The target is a DUF1273 domain-containing protein from Eubacteriales.

Target sequence: MKKLFYNTNIESLNYKGGNRKLDHTYYNACCFLGHRKIEASQELKDRLYKAIEMLITDKKVTSFLFGSKSQFDTLCHAIVTKLKEKYTYLERIYVRAEFPYIDEHYKEYLSKSYEDTYYPDKILKAGRAVYIERNYEKINKSNFCIIYYNKKYMPPKRKQSKNQVAFYQPNSGTKLAYDYAIKKGLEMINVFI

Starting minibinder: MKLSEMKEIIEKKIKSAKNEEERKVRDFLLFEVEDLEESSDPNSPESIYVYKMIERRLKKMEK

Structure prediction before any mutation:
Amino acid sequence: MKKLFYNTNIESLNYKGGNRKLDHTYYNACCFLGHRKIEASQELKDRLYKAIEMLITDKKVTSFLFGSKSQFDTLCHAIVTKLKEKYTYLERIYVRAEFPYIDEHYKEYLSKSYEDTYYPDKILKAGRAVYIERNYEKINKSNFCIIYYNKKYMPPKRKQSKNQVAFYQPNSGTKLAYDYAIKKGLEMINVFI
Amino acid sequence: MKLSEMKEIIEKKIKSAKNEEERKVRDFLLFEVEDLEESSDPNSPESIYVYKMIERRLKKMEK
């Protein structure tokens, strides 16, 4: 059940004429942003568990937004799923990328792993922009962000190995999402280390 | 099949596209292979789903 008292008359008035939900609005939500590949030490798992549980108990977060091809997203989903055993009211929400064609196996996975899933209504299709816009959607619908991001990483100027820099081009999506989340005023919790 | 091999197949099929609709579909597949290649976790459920979708689309093009 959603945390906010659900007034069907008000919610119905906001719904204008589609066969689709027009407004995925969450009272108190957290998204996750992070590197696609991570080293998931026990220390990181413990920090994540504590941070997520603090958001649940102290900040009254009820909704967690997912959607990424990243190890970080997968790890956070596993932890929220574990915490849902204790806090059964939690909602795990999967925000799909702009390309919504999914097979029955993936549909079944989503329905068992998440309480809700949707495809954002307005996405400008432009290659990588699809995944950037998915991150913006998650940020726009959240109050908190747990992030795995080394904001102090700066490649050495000009003499750096361009192969290492290119290979570690790592997280252009994560940096864009971080900057956007700051601009939107989300409360940020960085679990990098 | 390796992502690099899949990419090569798609690039050839882009060159042989018969109309704009085919070309758009094949350009989309190339973008998705490149996204998988660049930084995706190959064990992520979304990555696995996207890989299988591309594979299925390429098999349909064999007909």

Every structure and binding outcome described here comes from computation rather than experiment.

Is the binder predicted to bind more strongly with serine 44 mutated to glutamate? No, it appears to bind more weakly. Ser44 sits in a binder loop, just brushing the target's Ser68 and Lys69. The variant cannot be placed reliably on the target, so contacts offer no explanation, though the loop may have little room for a longer side chain.

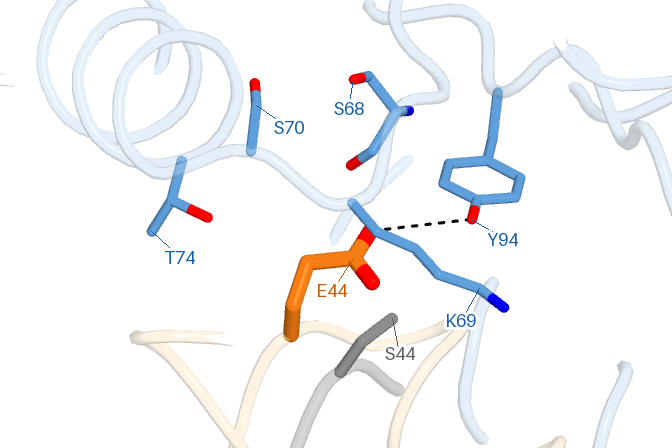
Serine 44 to glutamate near target Ser68 and Lys69, with the old side chain gray, the new one orange and target residues blue. In every panel, a dashed line is a polar contact in that particular model; only those that persist from model to model count as bonds in the text.

Does aspartate 35 to valine send predicted binding up, down or leave it flat? Down. From the binder's second helix, Asp35 forms salt bridges with target Arg36 and Lys69 and rests against Tyr131. Valine cannot pair with either positive charge, which may be why no dependable binding position emerges.

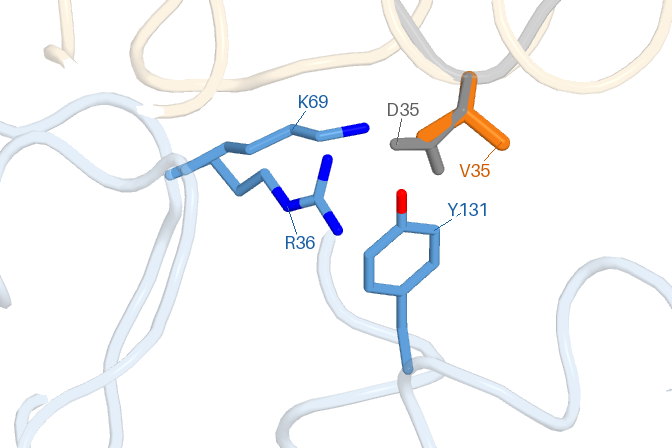
Aspartate 35 to valine, overlaid on the earlier pose, with target Arg36, Lys69 and Tyr131.

What is the predicted effect of tyrosine 49 to histidine? Very favourable: binding improves greatly. In the binder's third helix, Tyr49 hydrogen bonds to the backbone of target Tyr101 and lies against Ile102, Asp103 and Tyr106. His49 keeps only Tyr106, while binder Leu29 gains contact with target Phe99. The smaller ring may let the helices settle better, though the contacts alone do not explain the gain. This becomes the best design so far.

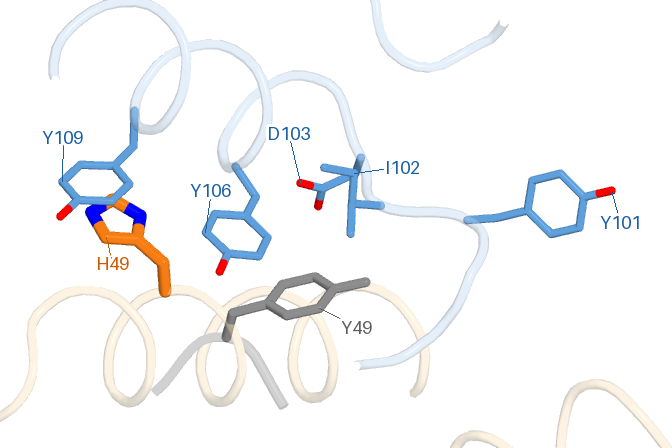
Tyrosine 49 to histidine beside target Tyr101, Ile102, Asp103 and Tyr106.

With His49 carried forward, is phenylalanine 31 to leucine expected to strengthen binding? No, binding appears much weaker. Phe31, in the second helix, has no consistent partner in this design, whereas Leu31 meets target Tyr168 and the binder shifts. The aromatic ring may help maintain the binder's orientation.

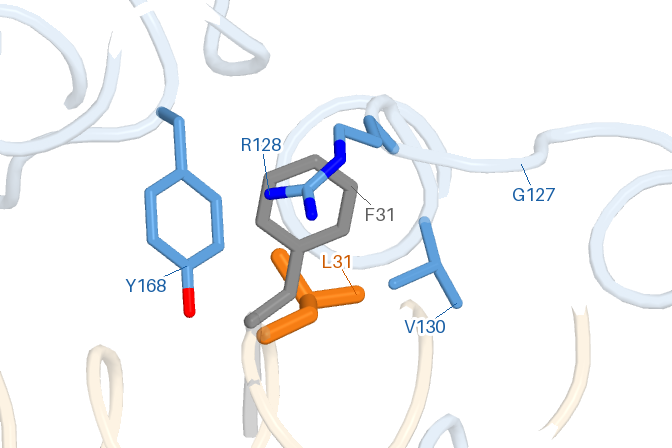
Phenylalanine 31 to leucine, with the old binder overlaid on the new pose, near target Arg128 and Tyr168.

Up, down or flat: where does predicted binding go with glutamate 46 to histidine, serine 47 to asparagine and valine 50 to histidine together? Flat. Along the third helix, position 46 trades target Lys69 for Tyr94 and Tyr106, hydrogen bonding to the latter. Position 47 still only grazes Lys69. His50 keeps valine's contact with target Glu98 and adds Phe99 and a hydrogen bond to Lys69.

However, the binder shifts, its Ser40 and Asp41 lose Lys69, and its Glu32 approaches the like-charged Glu98. Gains and losses plausibly cancel, and the mutations are not kept.

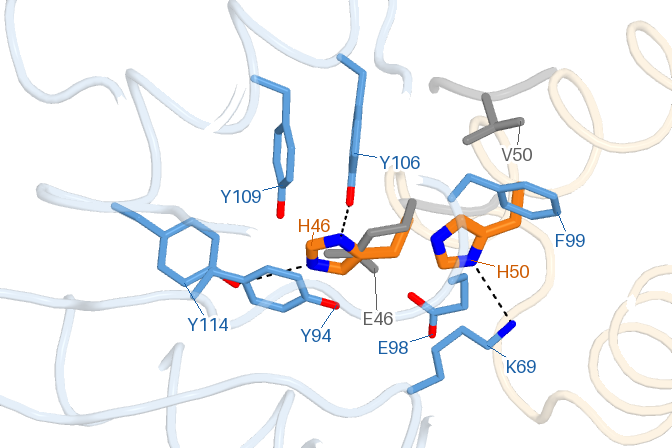
Glutamate 46 to histidine and valine 50 to histidine among target Lys69, Tyr94, Glu98 and Tyr106.

How does histidine 49 to aspartate affect modelled binding? Very unfavourably: binding suffers badly. The ring that lay against target Tyr106 gives way to a short, charged group, and the binder has no trustworthy placement. A carboxylate is probably a poor match for this aromatic surface.

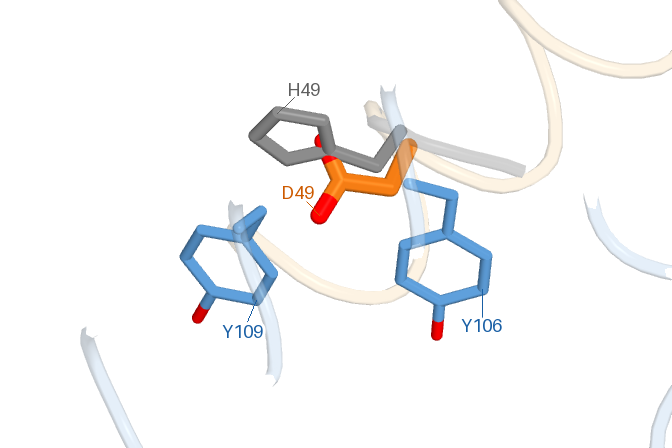
Histidine 49 to aspartate, overlaid on the earlier pose, with target Tyr106 and Tyr109.

Do phenylalanine 28 to histidine, glutamate 32 to aspartate and methionine 53 to aspartate jointly give stronger predicted binding? No, it appears far weaker. Beforehand, binder Phe28 and Met53 touch target Phe99 from the second and third helices, and binder Glu32 pairs with target Lys69. The variant's position is uncertain. Losing hydrophobic cover over Phe99 could matter, but this trial cannot apportion blame.

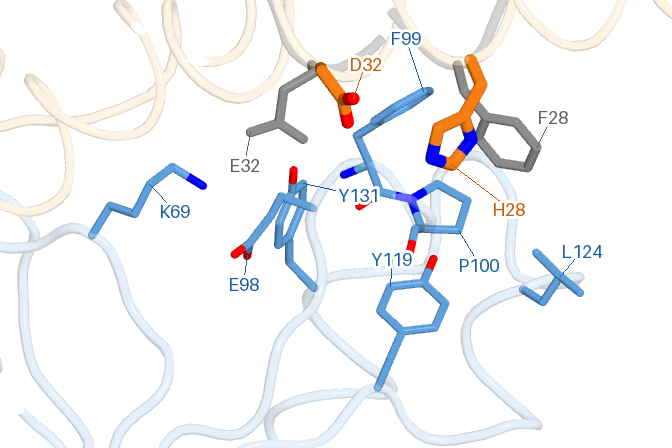
Phenylalanine 28 to histidine and glutamate 32 to aspartate, overlaid on the earlier pose, near target Lys69 and Phe99.

Is computed binding up, down or flat with valine 50 to histidine alone? Down. Val50 touches target Glu98, and histidine reaches Lys69 and Phe99 too, but forms no hydrogen bond. Despite gains elsewhere, binder Ser40 and Glu46 lose Lys69, and binder Leu29 loses Phe99. In these surroundings, the larger side chain may disturb more than it adds.

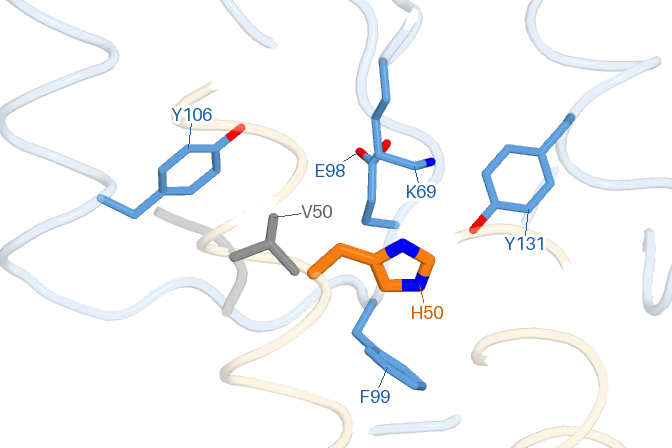
Valine 50 to histidine beside target Lys69, Glu98 and Phe99.

What does aspartate 35 to glutamate do to predicted binding? The effect is strongly unfavourable. The longer acid stays against target Tyr131 but exchanges its salt bridge with Lys69 for bridges with Arg36 and Arg158. Binder Ser40, Asp41 and Glu46 also let go of Lys69. The extra reach seems to draw this design away from that lysine.

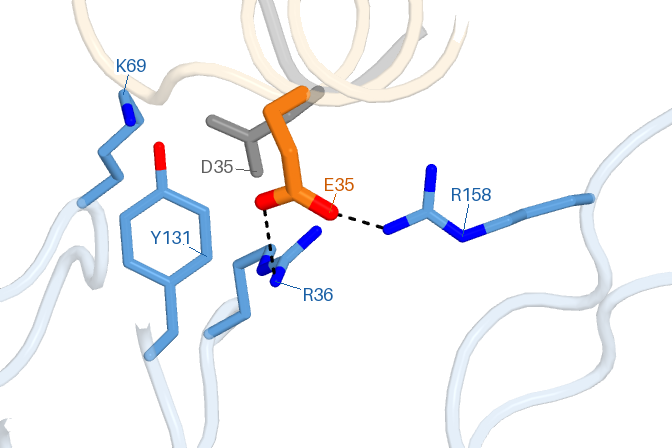
Aspartate 35 to glutamate, with the old binder overlaid on the new pose, near target Arg36, Lys69 and Arg158.

Is the serine 44 to tyrosine variant predicted to bind more tightly? No, it appears to bind much more weakly. Ser44 lies against target Lys69, whereas tyrosine reaches Thr74 and hydrogen bonds to Gln71. Binder Asp41 loses its backbone hydrogen bond to Lys69, and binder Ser40 and Glu46 lose that residue too. Together with the glutamate trial, this suggests that position 44 needs to stay small.

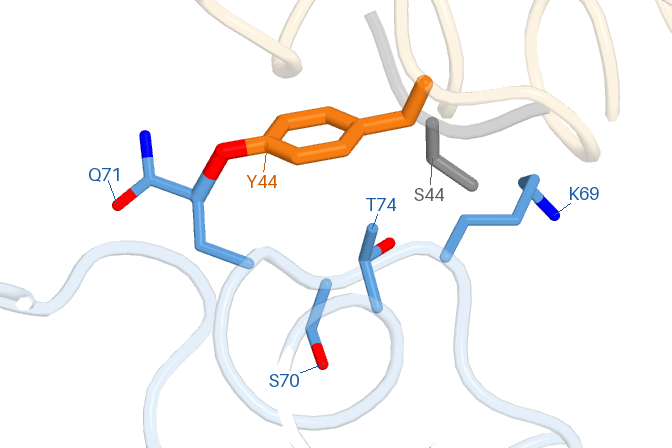
Serine 44 to tyrosine beside target Lys69, Gln71 and Thr74.

Up, down or flat: how does serine 47 to asparagine move modelled binding? Sharply down. Either side chain only skims target Lys69, so direct contacts explain little. The effect may be indirect: binder Ser40, Asp41 and Glu46 again lose Lys69, and a new salt bridge from binder Asp27 to target Arg128 apparently cannot compensate.

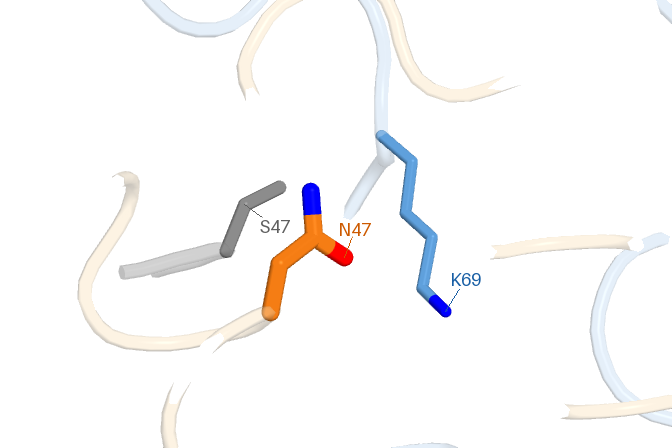
Serine 47 to asparagine next to target Lys69.

What effect is methionine 53 to aspartate expected to have? A very unfavourable one: binding falls steeply. Methionine's flexible, nonpolar chain rests on target Phe99, while aspartate leaves that ring and scarcely reaches Tyr101. Binder Asp35 also loses target Tyr131. Hydrophobic contact at position 53 appears important, which fits the earlier combination containing this mutation.

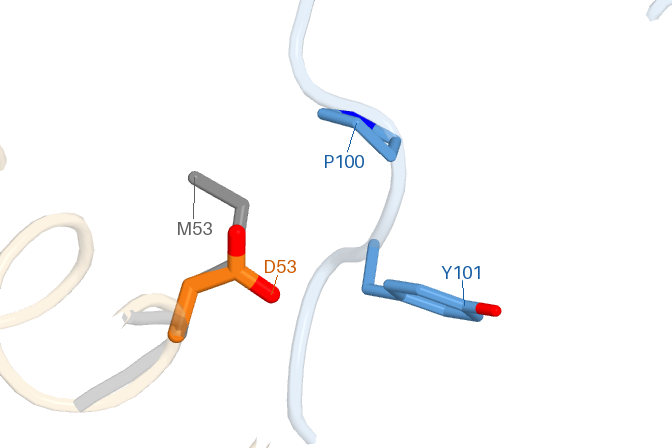
Methionine 53 to aspartate, with the old binder overlaid on the new pose, near target Pro100 and Tyr101.

Is stronger binding predicted for glutamate 32 to lysine, serine 47 to valine and arginine 57 to proline together? No, it appears far weaker. Reversing the charge at position 32 moves its salt bridge from target Lys69 to Glu98. Val47 has no stable partner, and Pro57 gives up arginine's contact with target Phe99. The binder shifts, and its Asp35 loses target Lys69 and Tyr131. Proline may also distort the third helix, but the individual effects cannot be separated.

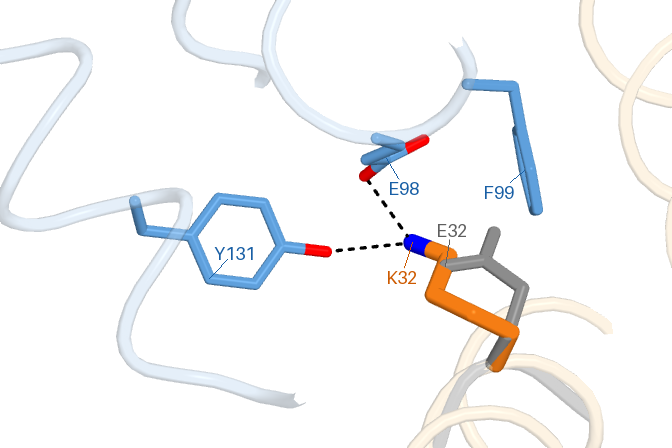
Glutamate 32 to lysine, with the old binder overlaid on the new pose, near target Glu98, Phe99 and Tyr131.

Does predicted binding go up, down or stay flat with aspartate 35 to leucine, aspartate 41 to leucine and glutamate 46 to tryptophan? Far down. Leu35 retains target Tyr131 but cannot form a salt bridge with Lys69. In the binder's loop, Leu41 loses the backbone hydrogen bond to Lys69 and makes only glancing contacts. Trp46 adds target Tyr94 and Tyr106, yet the added packing seems insufficient to replace the polar links.

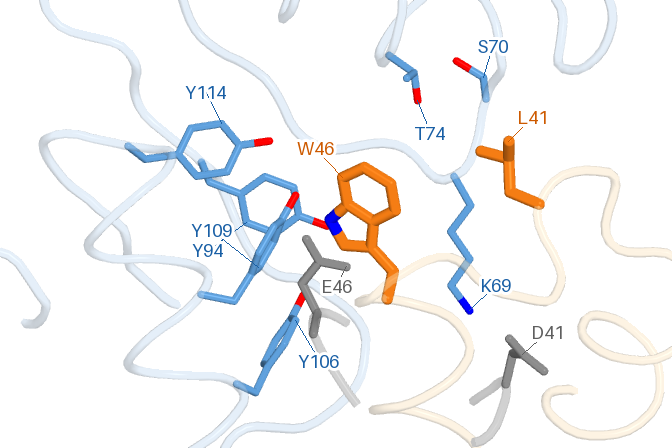
Glutamate 46 to tryptophan and aspartate 41 to leucine near target Lys69, Thr74, Tyr94 and Tyr106.

What is the combined predicted effect of serine 40 to glycine, glutamate 46 to histidine and valine 50 to histidine? Favourable: binding improves. Where Ser40 simply touched target Lys69, the Gly40 backbone hydrogen bonds to the Lys69 backbone and to Gln71. His46 leaves Lys69 to nestle among target Tyr94, Tyr106 and Tyr114, hydrogen bonding to the last two. His50 extends from target Glu98 to Lys69 and Phe99 and hydrogen bonds to Tyr131.

Glycine's flexibility may let the loop stay attached while both histidines engage, although no single mutation can take the credit. All three enter the best design so far.

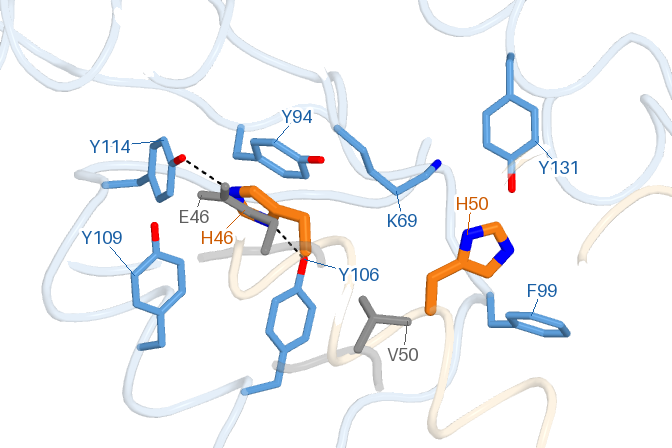
Glutamate 46 to histidine and valine 50 to histidine among target Tyr94, Tyr106, Tyr114 and Tyr131.

Is aspartate 41 to alanine predicted to make this new design bind more strongly? No, it appears comparable. Alanine gives up contact with target Gln71 and a hydrogen bond to Thr74, but preserves the backbone bond to Lys69. That suggests the backbone matters more here than the side chain. The binder keeps Asp41.

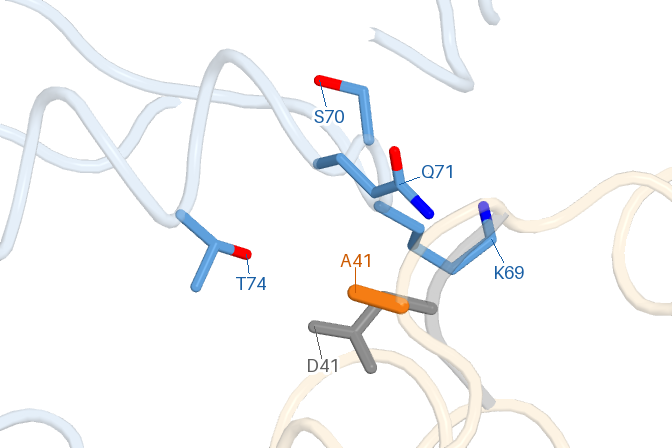
Aspartate 41 to alanine beside target Lys69, Gln71 and Thr74.

Up, down or flat: how does aspartate 35 to glutamate affect computed binding in the present design? Up. Asp35 bridges target Arg36 and Lys69, while Glu35 keeps the Arg36 bridge and the contact with Tyr131. Binder His49 and His50 lose hydrogen bonds to target Tyr101 and Tyr131 respectively, so the contacts do not readily explain the gain. Unlike in the earlier glutamate trial at this position, the binder's loop holds on to Lys69, perhaps making the longer acid tolerable. Glu35 joins the best design so far.

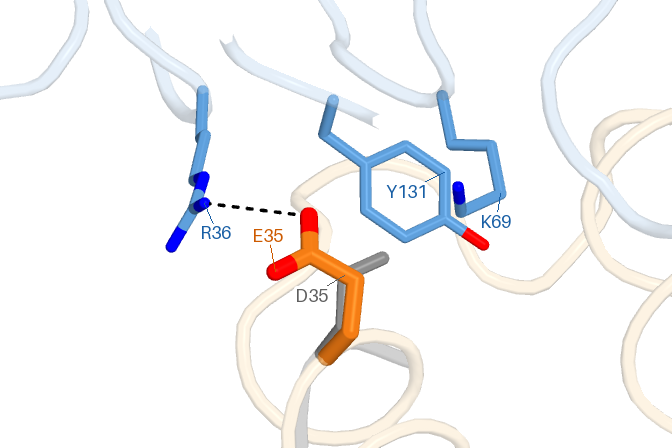
Aspartate 35 to glutamate beside target Arg36, Lys69 and Tyr131.

How does arginine 57 to histidine affect predicted binding? The effect is neutral: binding is essentially unaltered. Both side chains lean on target Phe99 from the third helix, so a histidine ring seems to serve about as well as arginine's long chain. Arg57 stays.

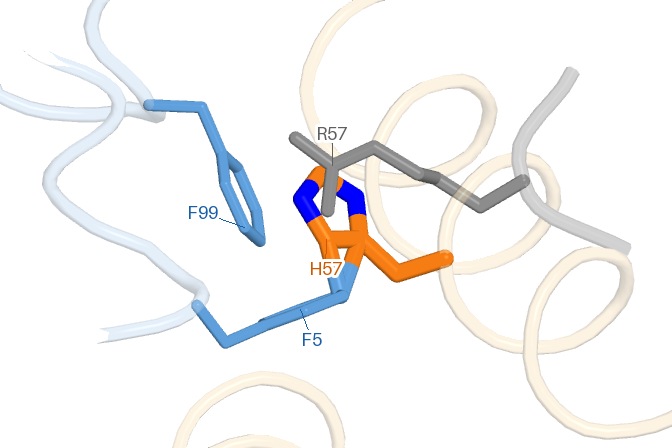
Arginine 57 to histidine with target Phe5 and Phe99.

The best design overall carries aspartate 35 to glutamate, serine 40 to glycine, glutamate 46 to histidine, tyrosine 49 to histidine and valine 50 to histidine. It is predicted to bind far better than the starting design, with a confidently modelled interface.

Final sequence: MKLSEMKEIIEKKIKSAKNEEERKVRDFLLFEVEELEESGDPNSPHSIHHYKMIERRLKKMEK

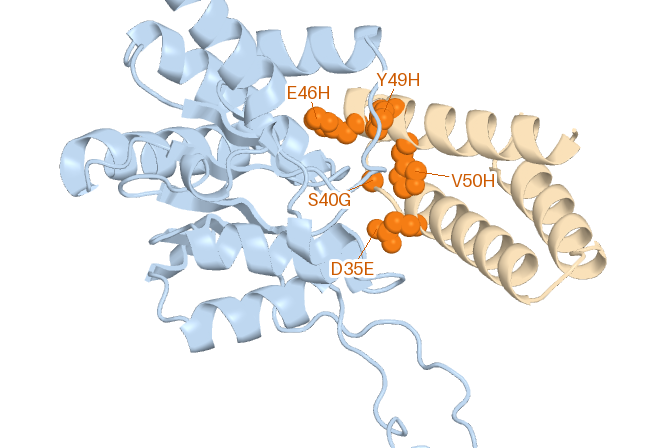
The final complex, with the target pale blue, the binder pale orange and side chains that differ from the start as orange spheres.

Against this target, the predictions favour a binder loop whose backbone, at positions 40 and 41, hydrogen bonds to the backbone of target Lys69. Glycine suits position 40, aspartate or alanine serves at 41, and small serines are preferred at 44 and 47. With that loop in place, they favour histidines at 46, among the target's tyrosines, and at 50, beside target Lys69, Glu98 and Phe99. At 49, against target Tyr106, histidine does much better than tyrosine or aspartate.

They also favour an acid at binder position 35 near target Arg36, with glutamate preferred only once Gly40, His46 and His50 are present. Binder Phe31 supplies an aromatic ring against target Arg128 and Tyr131, and binder Met53 and Ile54 give target Phe99 nonpolar cover. The changes to avoid are aspartate at 49 or 53, leucine at 31, a nonpolar residue at 35, extra bulk at 44 or 47, and new contacts that come at the cost of the loop's hold on target Lys69.